Client: A tryptophan stands out among the lysines and leucines of this mostly helical site on a bacterial type IV restriction endonuclease Mrr domain-containing protein. What does a 65-residue minibinder need there?

Target: MLKAIEEKLGLRFVEGAKLPGIEVRPDGIDPEKQVVVEAYAHIGKLKGAQNHKVKADLLKLAYIEKKLGVGWRKIMCFGSSEAAAFLQGKSWAAEAARVFSIEVHVEPLSSEQSQSVKAAQKRQRMVNEA

Starting binder: MDKIPIPPGMRRRAIDILKEIKRTDAAAFYLLQAFFRKDGDPYFLSIFARAEREVAVDEEASGGQ

Backbone model:
């Protein structure tokens, strides 16, 4: 997913890169263009604990916004438009994203990538059945 | 509560992030809390409450005024 985001947005994520004065590490950092990305490859509408992960990522990006301020782009990127809807429109989460200058992008997964993601989601639920 | 199990460590990480936000920018902490109160998700409301309590305890343990 991050590779597709690099290509689509013209970014270059640097492995091992760090944000100035910040220990929190987002999924992707382009220090040259000053862009940070959190990626969420979930397929389908968010529900239950899936919403919690997006909400936690929102907190992480809000923290990064407060520490870095202007000049850095903060991006939440989704693998499906249904998942991204959580942060779009007039919802409380969309409003929070705007207040903290968090951009919302959708990078639709290929059919092959979608099947891989769906398999991983099923495995995680099976592990959590206990 | 009939909730789907949450990945290990997510709650702790969210608490720690919020503690750092509160220590460095309390206004941002309360603004975020206001948004999450509109949502009403008790999972996150408890995370905000825990972060606020831990910061208060940490500051008392420091003793310094």
């Amino acid at each position: 997913m991050l590779k597709a985001i690099e290509e689509k947005l013209g970014l270059r994520f640097v492995e091992g890169a760090k944000l100035p004065g910040i220990e929190v590490r987002p999924d992707g950092i382009d220090p040259e263009k000053q862009v940070v990305v959190e990626a969420y490859a979930h397929i389908g509408k968010l529900k239950g604990a899936q919403n919690h992960k997006v909400k936690a990522d929102l907190l992480k990006l809000a923290y990064i916004e407060k520490k870095l301020g202007v000049g850095w782009r903060k991006i939440m990127c989704f693998g499906s438009s249904e998942a991204a809807a959580f942060l779009q429109g007039k919802s409380w989460a969309a409003e929070a994203a705007r207040v903290f200058s968090i951009e919302v992008h959708v990078e639709p997964l290929s059919s092959e990538q979608s099947q891989s993601v769906k398999a991983a989601q099923k495995r995680q639920r099976m592990v959590n059945e206990a | 509560m009939d909730k789907i199990p949450i990945p290990p460590g997510m709650r702790r990480r969210a608490i720690d992030i919020l503690k750092e936000i509160k220590r460095t920018d309390a206004a941002a902490f309360y603004l975020l809390q206001a948004f999450f109160r509109k949502d009403g998700d008790p999972y996150f409301l408890s995370i905000f409450a825990r972060a606020e309590r831990e910061v208060a305890v940490d500051e008392e343990a420091s003793g310094g005024q």

Consultant: All structures and changes in binding here come from prediction, not measurement. Each step is compared with the parent sequence, the best design so far.

Client: Does Ile21→Leu + Asp39→Tyr in the binder leave binding unchanged?

Consultant: No, predicted binding goes down sharply, and the variant has no reliable placement. In the parent sequence, Ile21 rests on target Tyr63, while Asp39 forms a salt bridge with target Lys55 and a hydrogen bond with target Trp92. Losing that charge may hurt, but neither substitution is isolated.

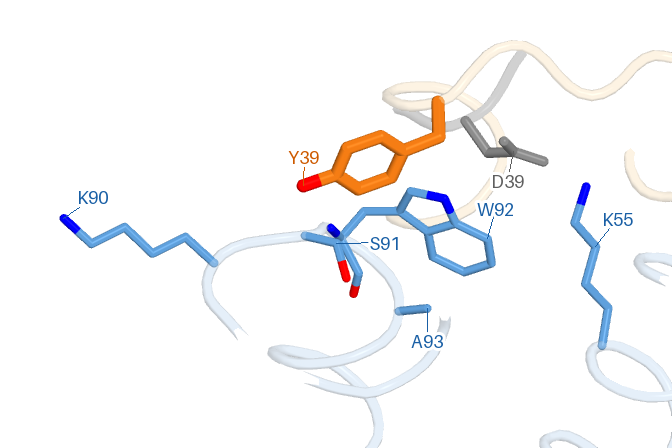
Asp39→Tyr, overlaid on the earlier pose near target Lys55 and Trp92, with the old side chain gray, the new one orange and target residues blue. The close-ups each come from a single predicted structure, whose polar contacts are dashed; the text goes by what most predictions agree on, which may be fewer bonds.

Client: Evaluate Ala28→Glu + Phe35→Tyr: better binder, worse binder, or equivalent?

Consultant: A far worse binder, as modelled. Ala28 originally touches target Lys66, and Phe35 lies against target Trp92, Glu95, Ala96 and Val99. Both substitutions add size and polarity, but without a dependable complex the cause stays open.

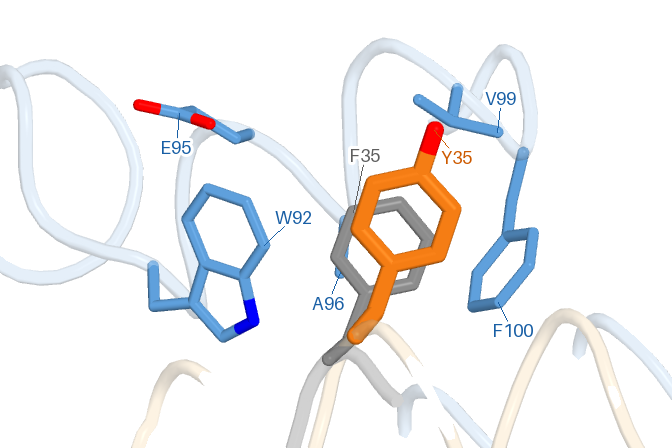
Phe35→Tyr beside target Trp92, Glu95, Ala96 and Val99.

Client: Does Leu31→Val + Asp39→Glu sacrifice binding strength?

Consultant: Yes, much predicted strength is sacrificed, and the docking becomes uncertain. Valine may fall short of target Phe100, which Leu31 reaches, or the longer glutamate may misalign the bonds to target Lys55 and Trp92.

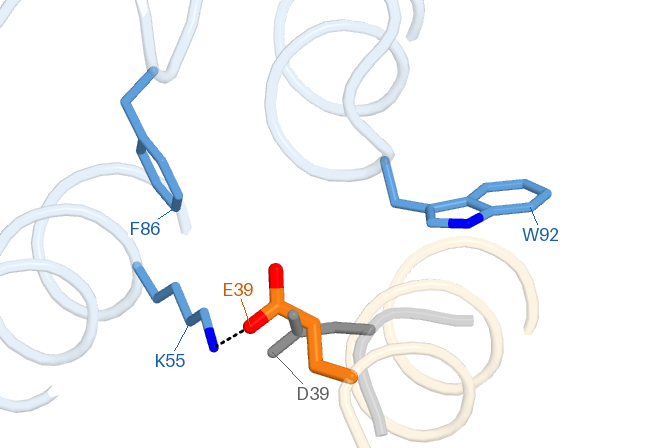
Asp39→Glu with target Lys55, Phe86 and Trp92.

Client: Does Leu32→Tyr leave binding unchanged?

Consultant: No, computed binding drops steeply, with no convincing bound arrangement. Leu32, in helix 2, sits among target Leu59, Ala62 and Phe100. That nonpolar patch probably cannot accommodate a larger ring carrying a hydroxyl.

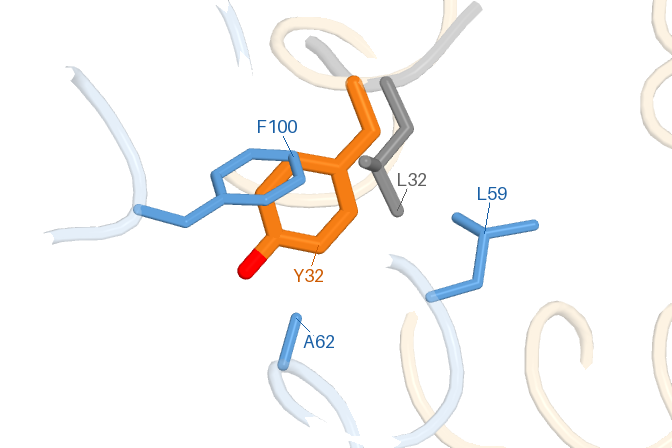
Leu32→Tyr among target Leu59, Ala62 and Phe100.

Client: Evaluate Ile4→Asp + Asp41→Glu: better, worse, or equivalent?

Consultant: Far worse in the prediction, with no trustworthy pose. Ile4 has no stable contact to lose, whereas the loop residue Asp41 hydrogen-bonds to target His52 and pairs with target Lys55. Extra length could disturb those bonds, though the new charge at position 4 may also matter.

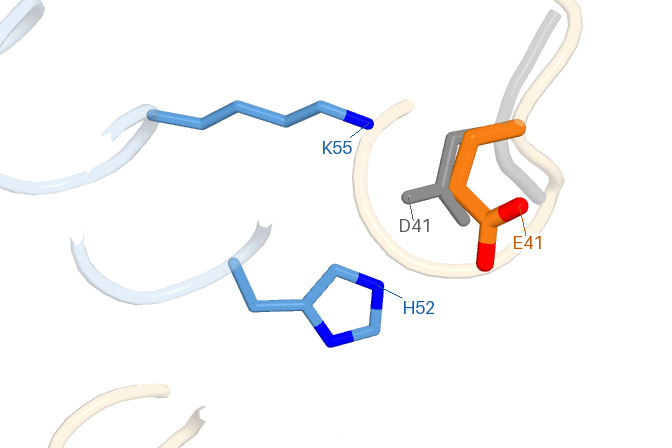
Asp41→Glu, overlaid on the earlier pose, with target His52 and Lys55.

Client: Does Met10→Glu sacrifice binding strength?

Consultant: No, predicted strength is preserved. This helix 1 position loses its hold on target His52 and Ala56, but gains elsewhere may compensate, including a salt bridge from binder Glu20 to target Lys67. The substitution is not kept.

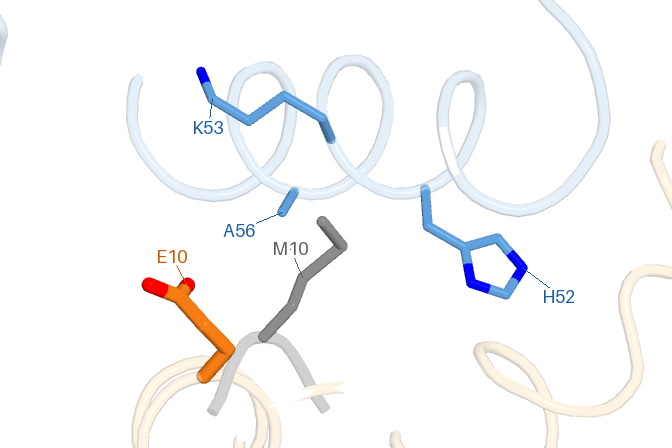
Met10→Glu near target His52, Lys53 and Ala56.

Client: Does Asp41→Ser leave binding unchanged?

Consultant: No, modelled binding falls a long way, and the binder finds no secure position. Serine is short and neutral, so it cannot form the salt bridge to target Lys55. This parent sequence seems to depend on the aspartate's bonds.

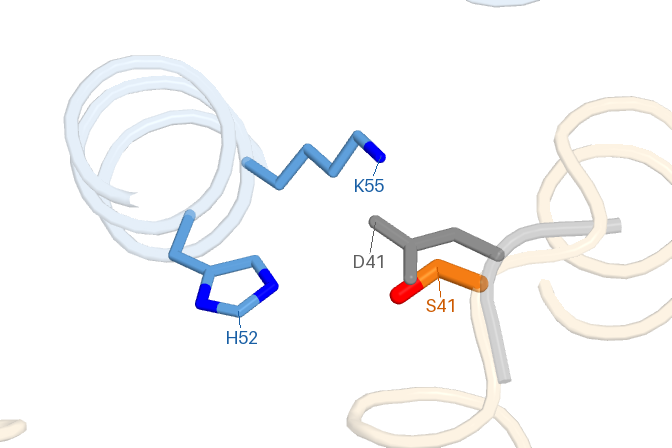
Asp41→Ser beside target His52 and Lys55.

Client: Evaluate Pro5→His: better, worse, or equivalent?

Consultant: Equivalent, by prediction. The loop gives up its contact with target Asn128, which appears dispensable, while binder Lys38 settles against target Trp92. The starting binder remains the parent sequence.

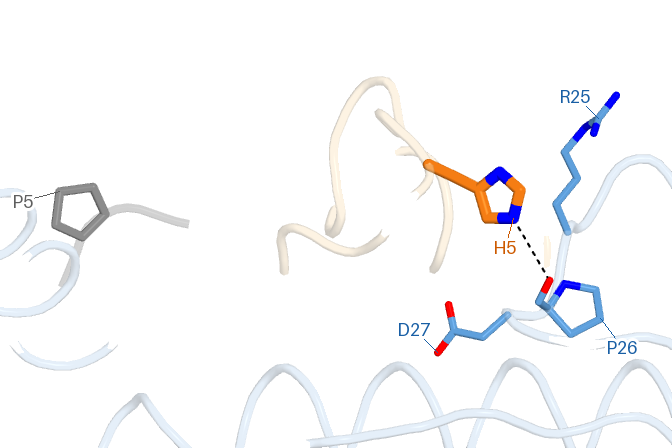
Pro5→His, with the old binder overlaid on the new pose, near target Arg25, Pro26 and Asp27.

Client: Does Ile17→Trp sacrifice binding strength?

Consultant: No, predicted strength improves. Tryptophan keeps this helix 1 position against target Leu59, Lys60 and Tyr63 and also reaches target Val24, so its broad ring probably fills the space more fully. Binder Glu20 gains a salt bridge to target Lys67, although binder Ala28 leaves target Lys66. Trp17 is carried forward.

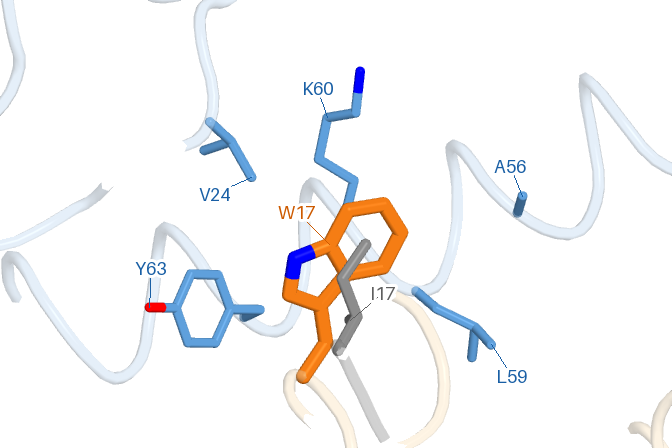
Ile17→Trp with target Val24, Leu59, Lys60 and Tyr63.

Client: Does Thr24→Leu leave binding unchanged?

Consultant: No, computed binding goes up. At the end of helix 1, threonine touches target Lys66, whereas leucine covers both Lys66 and Lys67. Lysine has a long hydrocarbon stem beneath its charge, which plausibly suits a nonpolar neighbour. Leu24 joins the parent sequence.

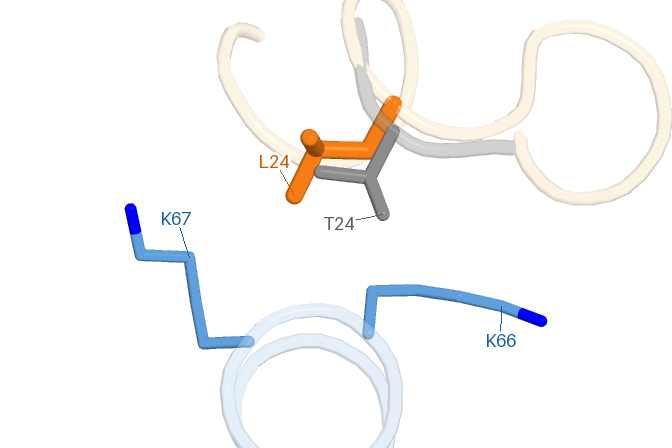
Thr24→Leu beside target Lys66 and Lys67.

Client: Evaluate Ile4→Val: better, worse, or equivalent?

Consultant: Equivalent as modelled, so Ile4 stays. It only grazes target Ala49 and Gln50, and valine makes no lasting contact, suggesting that little is at stake in this part of the loop.

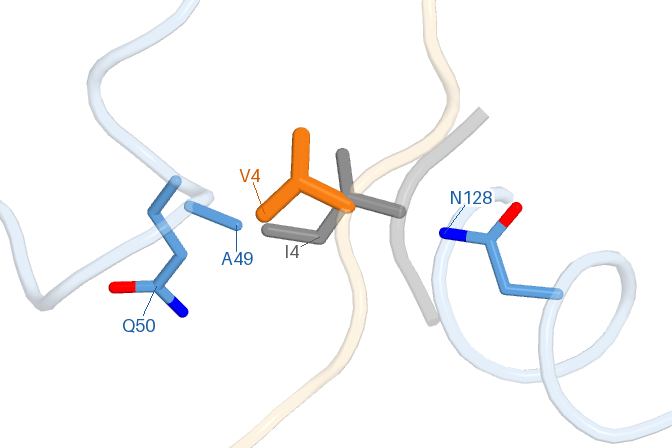
Ile4→Val near target Ala49, Gln50 and Asn128.

Client: Does Ala14→Leu + Asp41→Ser sacrifice binding strength?

Consultant: No, expected strength is preserved. Ser41 merely brushes target His52 and Lys55, losing both bonds. Leu14 nestles against target Ala56 and Leu59, where alanine scarcely reaches, while binder Met10 and Trp17 respectively lose those partners. Serine alone is very costly in the starting binder, so either Leu14 compensates or Trp17 and Leu24 make the interface more tolerant. The pair is not adopted.

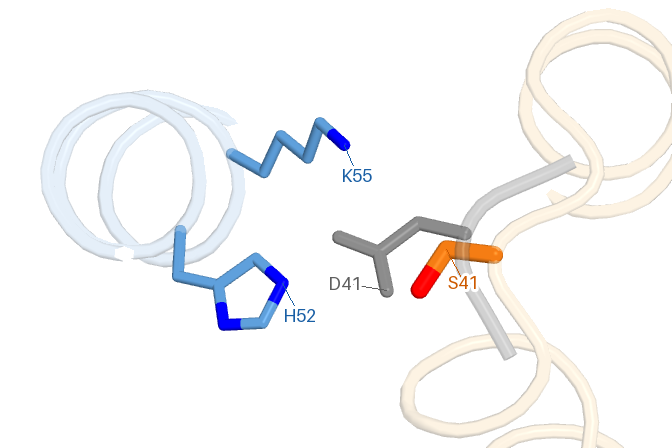
Asp41→Ser with target His52 and Lys55.

Client: Does Ala56→Lys in the binder leave binding unchanged?

Consultant: Yes, essentially unchanged in the prediction. Neither side chain at this helix 3 position engages the target consistently, and alanine stays.

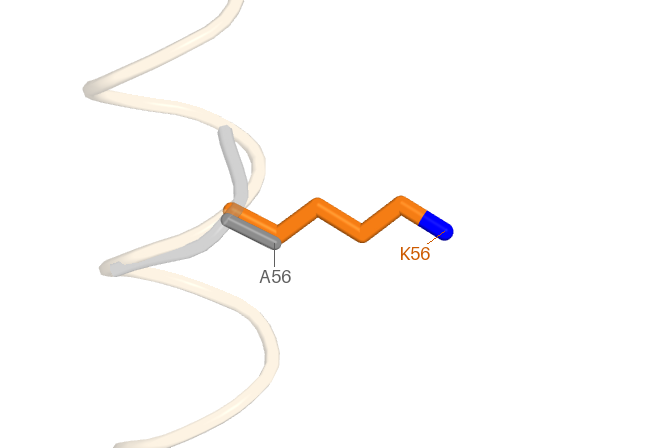
Binder Ala56→Lys, with no target residue near enough to draw.

Client: Evaluate Lys38→Ile: better, worse, or equivalent?

Consultant: Equivalent, as computed. Isoleucine gives up the salt bridge to target Glu95 but still leans on target Trp92, so that charge pair seems optional here. The parent sequence stands.

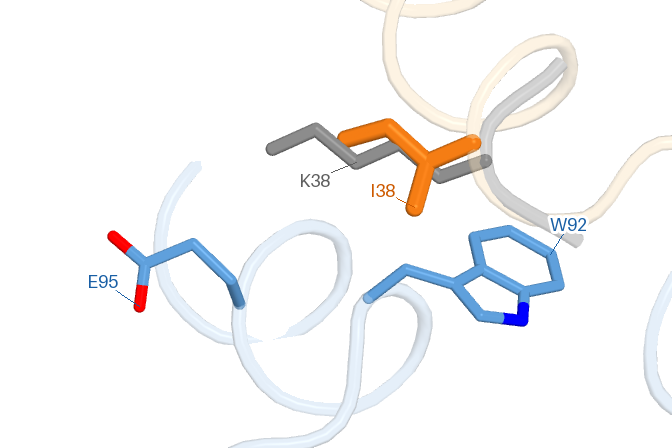
Lys38→Ile beside target Trp92 and Glu95.

Client: Does Tyr43→His sacrifice binding strength?

Consultant: No, predicted strength holds. Tyr43 in helix 3 rests against target His52, and the smaller histidine hardly reaches it. That contact probably contributes little, and the substitution is left behind.

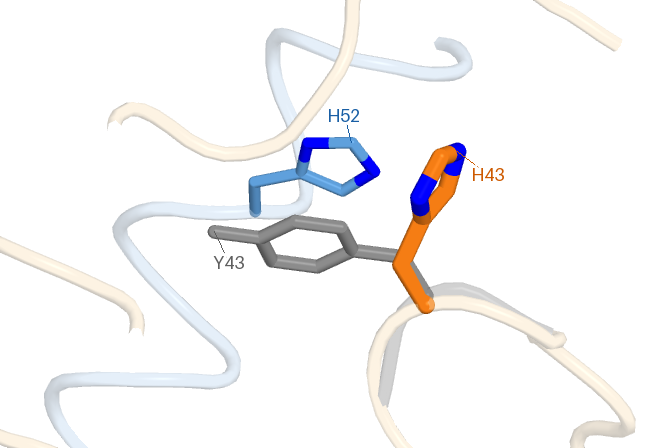
Tyr43→His next to target His52.

Client: Does Ile4→Leu + Phe35→Gly leave binding unchanged?

Consultant: Yes, modelled binding is about the same. Glycine loses nearly all the ring's packing around target Trp92. Binder Lys38 also loses its contacts, and Asp39 its hydrogen bond, while Leu4 picks up target Asn128. The contacts do not explain why so much loss is tolerated. Neither substitution is retained.

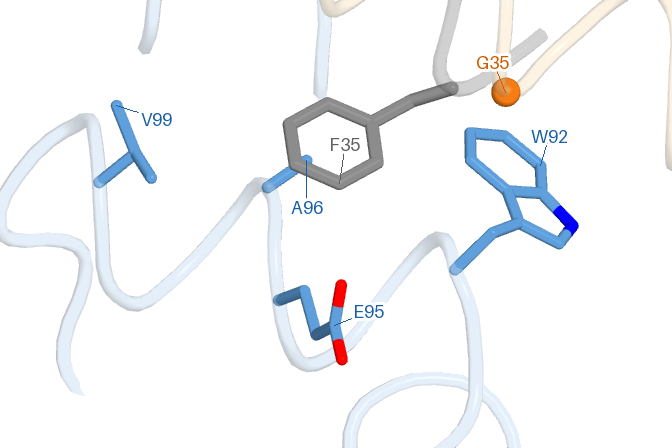
Phe35→Gly with target Trp92, Glu95, Ala96 and Val99.

Client: Evaluate Met1→Asn + Lys38→Arg: better, worse, or equivalent?

Consultant: A better binder, by prediction, and both are carried forward. Position 1 has no persistent contact before or after. Arg38, like lysine, lies on target Trp92 and pairs with target Glu95. Elsewhere, binder Leu31 regains target Phe100 and binder Ile21 leaves target Lys66. Arginine's flat, charged tip may suit the tryptophan ring, but neither substitution can take sole credit.

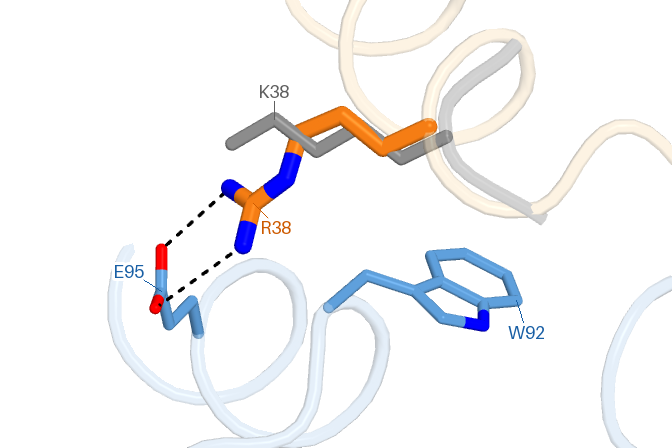
Lys38→Arg beside target Trp92 and Glu95.

Client: Does Trp17→Arg sacrifice binding strength?

Consultant: Yes, predicted strength is sacrificed, so Trp17 stays. Arginine still meets target Lys60 and Tyr63, but loses target Leu59 and brings a positive charge close to that lysine. Binder Phe48 also parts from Leu59, and binder Leu31 from target Phe100. Repulsion and poorer packing probably both contribute.

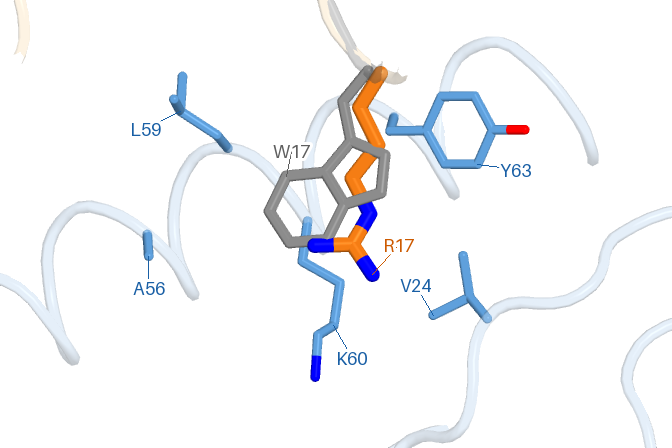
Trp17→Arg with target Val24, Leu59, Lys60 and Tyr63.

Client: Which design ranks highest overall?

Consultant: The one carrying Met1→Asn + Ile17→Trp + Thr24→Leu + Lys38→Arg. It is predicted to bind far better than the start, with a confidently modelled interface.

Final binder: NDKIPIPPGMRRRAIDWLKEIKRLDAAAFYLLQAFFRRDGDPYFLSIFARAEREVAVDEEASGGQ

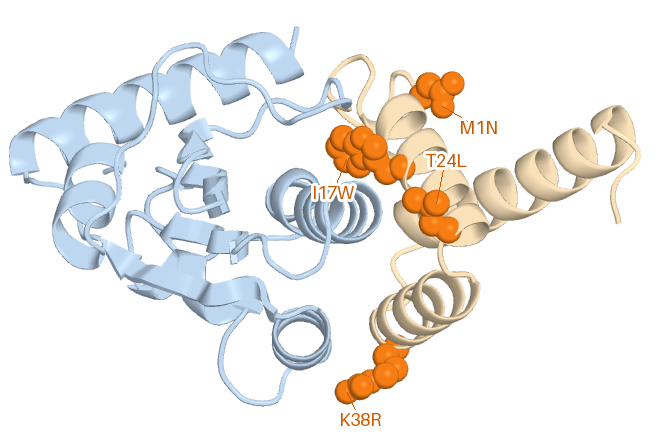
The whole final complex, with the target pale blue, the binder pale orange and side chains that differ from the start as orange spheres.

Client: What does this target want from a binder?

Consultant: The predictions favor a nonpolar core over target Leu59, Tyr63 and Phe100, with a large aromatic at binder position 17 and leucine at 32. Binder Leu18, Ile21, Phe36, Phe44 and Phe48 complete that surface, though none is varied alone. At its edge, leucine at 24 suits target Lys66 and Lys67.

Around target His52, Lys55, Trp92 and Glu95, they favor keeping aspartates at binder positions 39 and 41, with arginine at 38. The evidence for 38 and 39 comes partly or wholly from paired substitutions, and the need for Asp41 depends on the surrounding sequence. Binder positions 5, 10, 43 and 56 tolerate the replacements tried.

They argue against a positive charge at 17, tyrosine at 32, and serine at 41 without support elsewhere. Longer acids at 39 or 41, and added polarity at 28 and 35, deserve caution, since each appears only in a pair predicted to bind far worse.